A tyrosine on a helix, surrounded by methionines, serines and an arginine, marks the site addressed here on HigA, an addiction module antidote protein from Burkholderiales. All structures and outcomes below come from computation, and none reflects a measured affinity.

Target sequence: MITMHPGEYLQVSYMEPHGLTQKDLAASLGVSTAAVSRLLAGKSDLSPEMAVRLQLVFGRSAESWMSMQTSHSLALAKAALDPASVRPIFLGEKDAA

Starting minibinder, 70 residues: NKEEKEEKEEKKILLEAIKTSDKALYQIQAGGEKKDLEETLEKLEKLVSQLKIPAKWLVDELREKIEKVN

A model of the two together, with the target as the first chain:
């Protein structure tokens, strides 16, 4: 299963096509270049505050940015989790006993 | 390599869906007509339907924004 971190999306949708640098993005977002660098490298989760900043800068809704982050984080969690480490609880009819 | 090929193909479809969504958002900013935007939405829906990952949020955002166009 593939997924895309919001930083990769930023690179392919906004920075590369328009020639934006990390410095340009940091200035527009009002954050440090270190924060931008970590986001673009996929080393930090996109916060709700950053999602609002991105909405104001680029127009794509904060909710969409958060949905993209959630999809990425869930895909990673699912790939990392050993299913045998957890046990389901059956909250319906007891038919296996 | 087969898993790499499948992931590469799905990634291409995802990138095209993103570009299609971006184009529509730019059209809205430029005062695009609702009819043209609805055609772009239909294209986006077809692209997203080909994805195994959940990307419905792309469609949901565009649909909501088109509804606000006069």
């Amino acid at each position: 299963m593939i997924t895309m971190h919001p930083g990769e999306y930023l690179q392919v949708s906004y920075m590369e096509p328009h020639g934006l640098t990390q410095k340009d993005l940091a200035a527009s977002l009002g954050v440090s270049t270190a924060a931008v660098s970590r986001l673009l490298a996929g080393k930090s989760d996109l916060s709700p505050e950053m999602a609002v900043r991105l909405q104001l800068v680029f127009g794509r809704s904060a909710e969409s940015w958060m949905s993209m982050q959630t999809s990425h984080s869930l895909a990673l969690a699912k790939a990392a989790l050993d299913p045998a480490s957890v046990r389901p609880i059956f909250l319906g009819e007891k038919d296996a006993a | 390599n087969k898993e790499e090929k499948e992931e590469k193909e799905e990634k291409k479809i995802l990138l095209e869906a993103i570009k299609t969504s971006d184009k529509a958002l730019y059209q809205i900013q430029a005062g695009g007509e609702k009819k043209d935007l609805e055609e772009t939405l239909e294209k986006l829906e077809k692209l997203v339907s080909q994805l195994k990952i959940p990307a419905k949020w792309l469609v949901d955002e565009l649909r909501e924004k088109i509804e606000k166009v006069n």

The binder's first helix runs from target I2 past that tyrosine, Y9, to R60, while its third helix meets the target between G59 and M68. Each variant edits the incumbent, the best binder so far, and is compared with it. Edited residues always belong to the binder.

## Variant 1

E7D shortens a glutamate resting on target I2, while K8A and A24L alter residues with no steady target contact. The variant ranks far better and becomes the incumbent. D7 touches target M1 and I2 and hydrogen-bonds to the M1 backbone. Binder W57 and L58 also reach target Y9, although binder E61 loses its salt bridge to target R60. The shorter acid may anchor the target's N-terminus, but its share of the gain is not isolated.

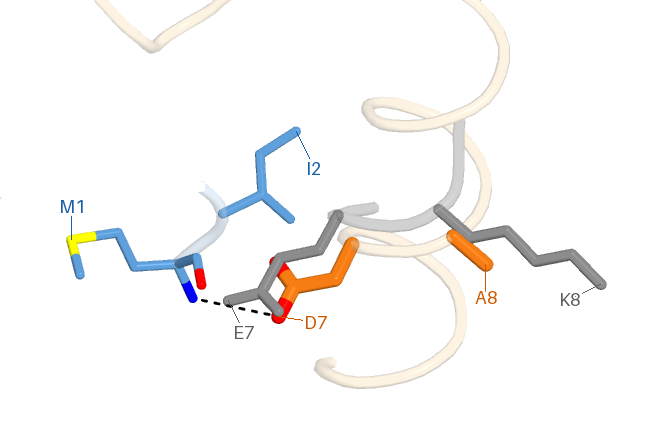
E7D and K8A with target M1 and I2, showing old side chains in gray, new ones in orange and target residues in blue. Throughout, dashed lines are the polar contacts of just the one model drawn; a bond that most other predictions lack is treated as absent in the text.

## Variant 2

K56D and I66V change third-helix residues that make no lasting contact with the target. The predicted effect is positive, and both edits are kept. Neither new residue gains a partner, and binder E61 loses contacts with target S61, so the interface does not explain the improvement.

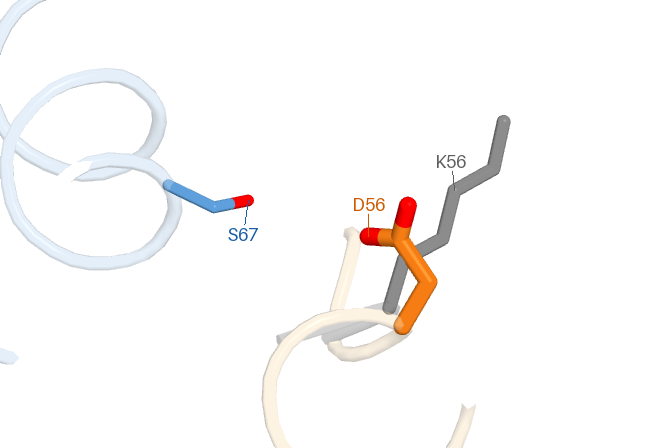
K56D shown with target S67.

## Variant 3

D7Y replaces the aspartate bonded to target M1, I53L alters a loop residue against target I2, and K65R changes a lysine without a steady partner. This combination ranks worse and is dropped. Y7 and L53 both touch target I2, and R65 grazes target G59. Losing the hydrogen bond to M1 is a plausible cause.

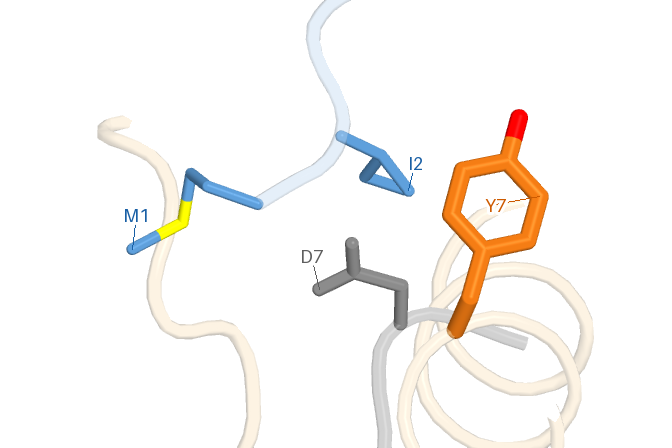
D7Y with target M1 and I2.

## Variant 4

I18T changes an isoleucine lying against target M4, Y9 and V12, and W57M replaces a tryptophan spanning target M4, Y9, S64, S67 and M68. The pair is predicted to be very harmful, and the incumbent stands. The binder can no longer be placed reliably. Both edits shrink the nonpolar surface facing M4 and Y9, which probably undermines the packing there.

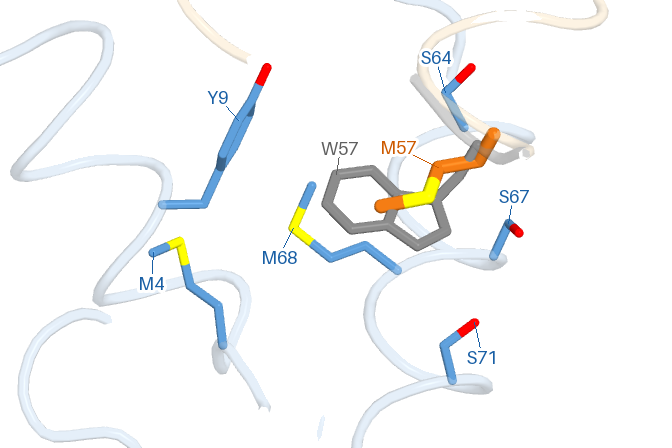
W57M with target M4, Y9, S64, S67 and M68.

## Variant 5

D22N neutralizes an aspartate that hydrogen-bonds to target Y9 and S13 and forms a salt bridge with R60, while Q27M alters a noncontacting residue. The ranking is essentially unchanged, and neither edit is adopted. N22 hydrogen-bonds to the same target residues, suggesting that polar geometry matters more here than charge.

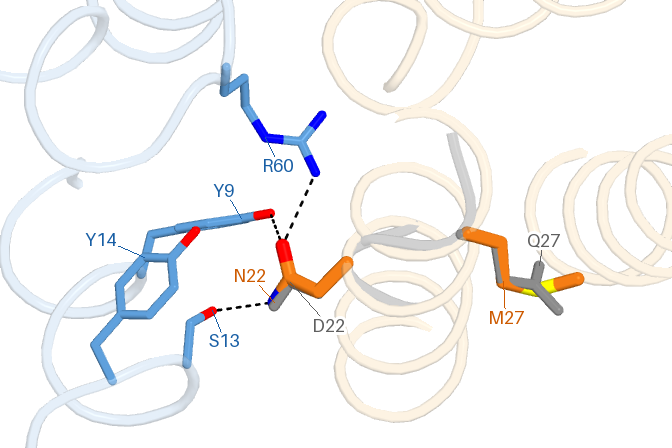
D22N and Q27M with target Y9, S13, Y14 and R60.

## Variant 6

D7S, L15R and S21F replace, respectively, the partner of target M1 and I2, a leucine against target V12, and a serine hydrogen-bonded to target R60. The variant ranks far worse and is discarded. Its modelled placement is uncertain. Charge at a nonpolar contact, a bulky ring in place of a hydroxyl, or loss of the aspartate could each contribute.

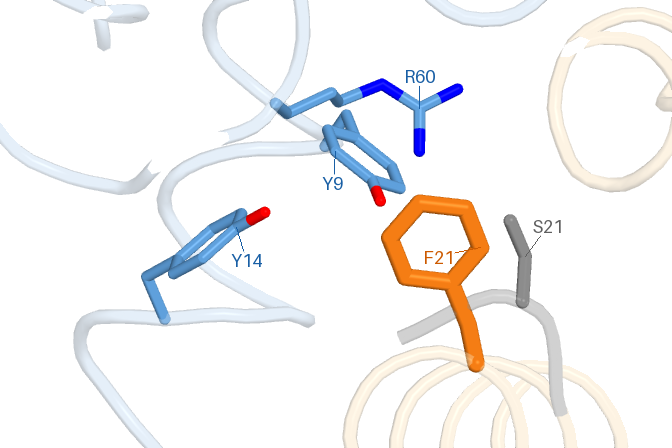
S21F with target Y9, Y14 and R60.

## Variant 7

K65R now appears alone, replacing a lysine with no steady target contact. The edit is predicted to be helpful and joins the incumbent. R65 only brushes target G59, but binder E61 regains its packing and backbone hydrogen bond with target S61, so the benefit may be indirect. The setback in variant 3 therefore points to D7Y, I53L or both.

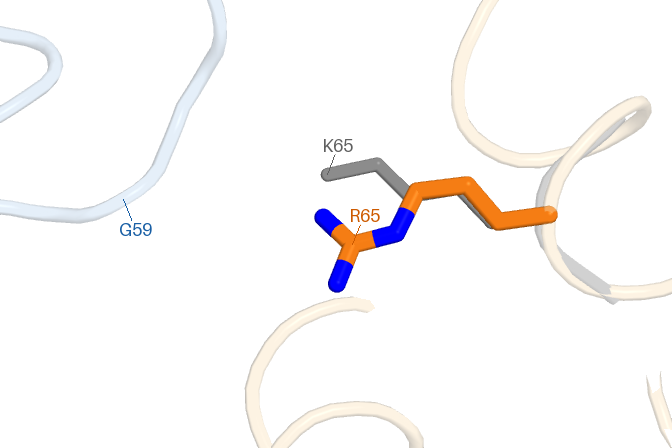
K65R with target G59.

## Variant 8

I18M alters the contact with target M4 and Y9, and L25K replaces a leucine lying over target G59 and R60. The predicted effect is strongly negative, so neither is kept. M18 retains its partners and adds target V12, while K25 touches R60 and hydrogen-bonds to the backbone of target F58. These new contacts may be outweighed by methionine's flexibility or by a positive charge beside R60.

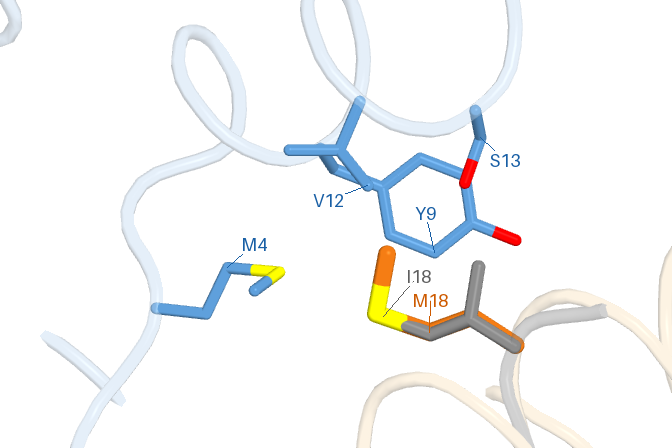
I18M with target M4, Y9, V12 and S13.

## Variant 9

I18W and W57Y change residues that both touch target M4 and Y9, and L25S shortens the leucine at target G59 and R60. Ranking far worse, the variant leaves the incumbent in place. No dependable arrangement of the complex emerges. Crowding at binder position 18 and reduced coverage at 25 and 57 are possible causes.

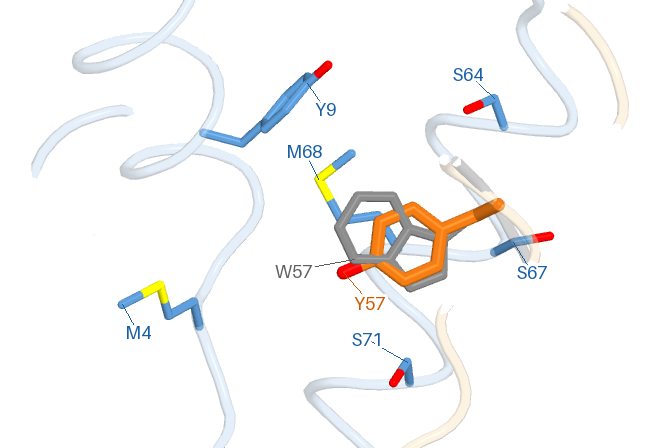
W57Y with target M4, Y9, S64, S67 and M68.

## Variant 10

E10M and K11R alter neighbours that touch target I2, with the lysine also forming a salt bridge to target E8. E38Q lies away from the interface. Together they are predicted to be very harmful and are dropped. M10 stays against I2, whereas R11 keeps only the salt bridge. Binder D7 releases target M1 and binder L14 releases target M4, suggesting a disturbed fit along the N-terminal segment.

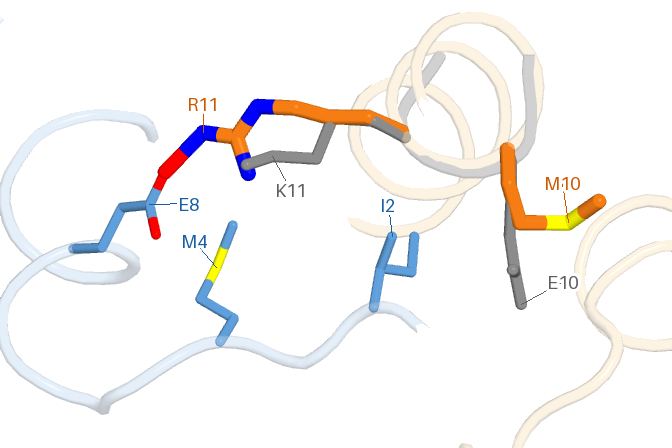
K11R and E10M with target I2, M4 and E8.

## Variant 11

K11R again replaces the partner of target I2 and E8, this time with E42K at a noncontacting second-helix position. The pair is predicted to be harmless but brings no clear gain, so the incumbent remains. R11 once more pairs with E8 and leaves I2. Arginine alone thus seems unlikely to explain variant 10, which shifts suspicion toward E10M without isolating it.

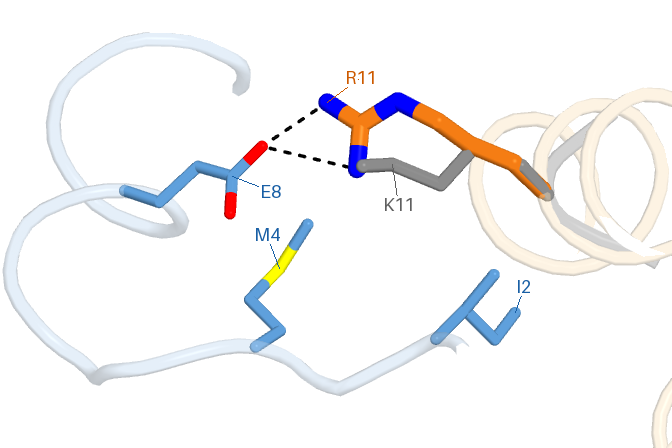
K11R with target I2, M4 and E8.

## Variant 12

E10Q neutralizes the glutamate beside target I2, while T20V and E42K change residues without steady partners. The variant ranks better, and all three edits carry forward. Q10 still touches I2, no new contact appears, and some are lost elsewhere. The contacts leave the gain unexplained, though altered overall charge or binder stability might contribute.

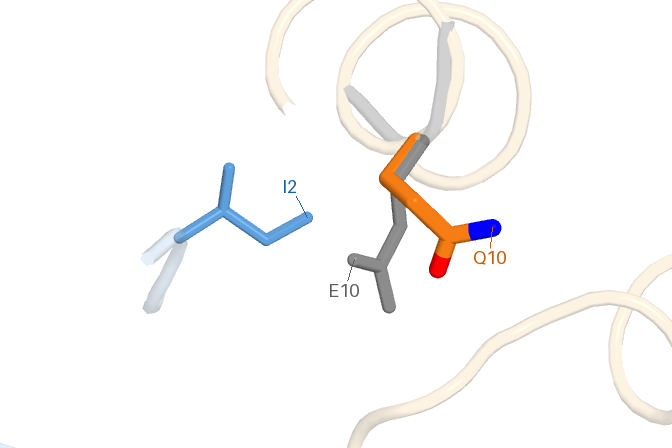
E10Q with target I2.

## Variant 13

I18E replaces the isoleucine against target Y9, D22Q lengthens the partner of target Y9, S13 and R60, and L25H changes the leucine over target G59 and R60. The predicted effect is strongly negative, and the edits are rejected. The binder's position becomes unreliable. Burying a carboxylate, displacing hydrogen bonds and losing the leucine's packing are all plausible costs.

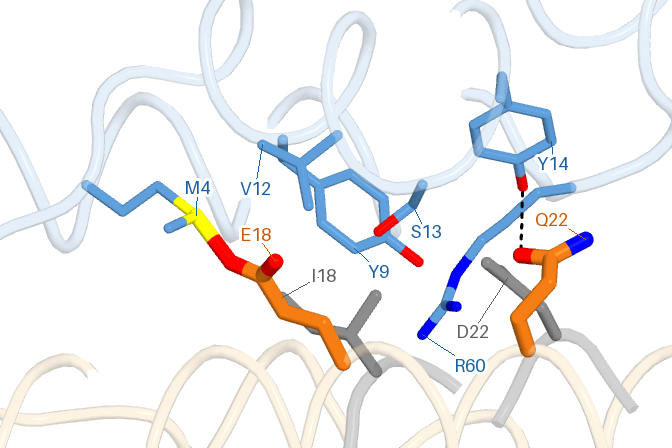
D22Q and I18E with target M4, Y9, S13 and R60.

## Variant 14

L25S trims the contact with target G59 and R60, I53V trims that with target I2, and W57Y replaces the ring spanning target M4, Y9, S64, S67 and M68. This set ranks far worse and is not retained. The complex again lacks a trustworthy model. Variant 9 shares L25S and W57Y, which casts suspicion on those edits without separating them.

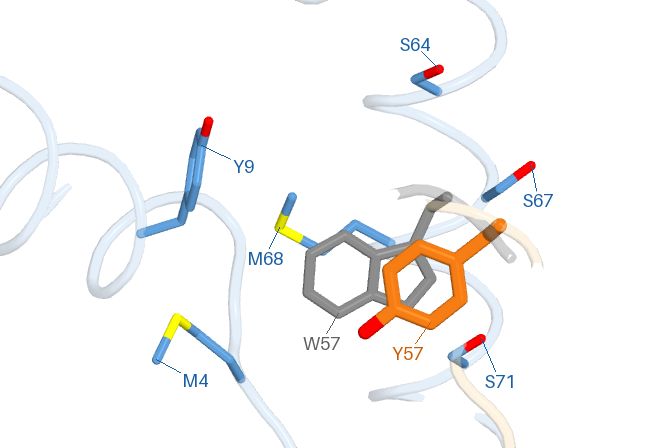
W57Y shown with target M4, Y9, M68 and S71.

## Variant 15

D22H alone replaces the aspartate that bonds to target Y9, S13 and R60. The edit is predicted to be very harmful, and aspartate stays. H22 lies against target S13 and Y14 and hydrogen-bonds to the S13 backbone, but loses Y9 and R60. Because neutral asparagine is tolerated, the ring's size and bonding geometry are likelier causes than the missing charge.

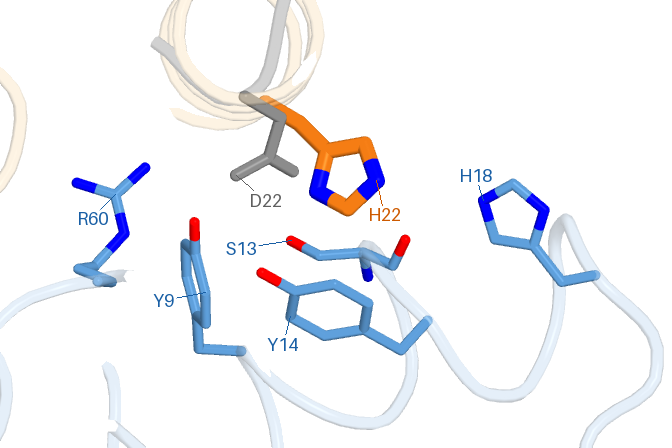
D22H with target Y9, S13, Y14 and R60.

## Variant 16

D7V replaces the aspartate at target M1 and I2, L15Y enlarges the leucine at target V12, and W57E puts an acid in place of the ring between target Y9 and M68. The variant ranks far worse and is set aside. V7 scarcely reaches M1, while Y15 keeps V12 and hydrogen-bonds to target E8. E57 touches target S67 and M68 but loses M4 and Y9, and binder D22 loses its bonds to target S13 and R60. The new contacts apparently cannot offset these losses.

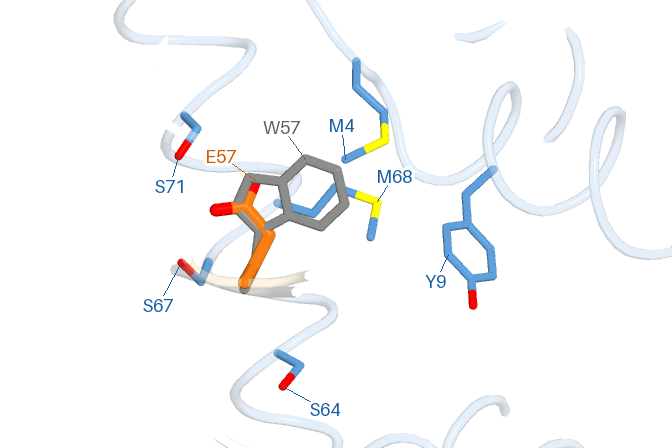
W57E with target M4, Y9, S64, S67 and M68.

## What the target favors

Variant 12 is the best design overall and ranks far better than the start, with a confidently predicted interface. It carries E7D, K8A, E10Q, T20V, A24L, E42K, K56D, K65R and I66V.

Final sequence: NKEEKEDAEQKKILLEAIKVSDKLLYQIQAGGEKKDLEETLKKLEKLVSQLKIPADWLVDELRERVEKVN

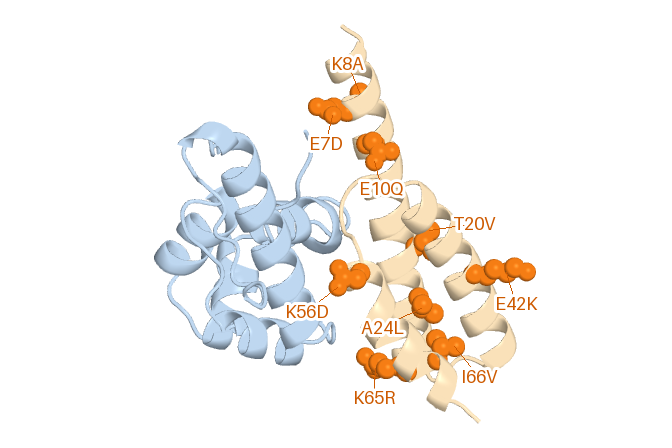
The final complex, with the target in pale blue, the binder in pale orange and side chains that differ from the start as orange spheres.

The predictions favor a nonpolar core, with binder I18 against target Y9 and the broad ring of binder W57 across target M4, Y9 and M68. Binder leucines 14, 15 and 25 extend this surface over target I2, V12 and R60, respectively. Every variant altering binder position 15, 18, 25 or 57 ranks far worse, although none changes one of them alone.

Around that core, compact polar side chains are favored. Binder position 22 suits aspartate or asparagine, which reach target Y9, S13 and R60, and binder S21 also bonds to R60. Near the target's N-terminus, the preferred design has aspartate at position 7 for the M1 backbone, glutamine at 10 and isoleucine at 53 against I2, and a positive residue at 11 for E8. Arginine is preferred to lysine at binder position 65.

The predictions argue directly against histidine at 22 and, less directly, against shrinking W57, putting charged or polar residues in the nonpolar core, or giving up the hydrogen bond to target M1.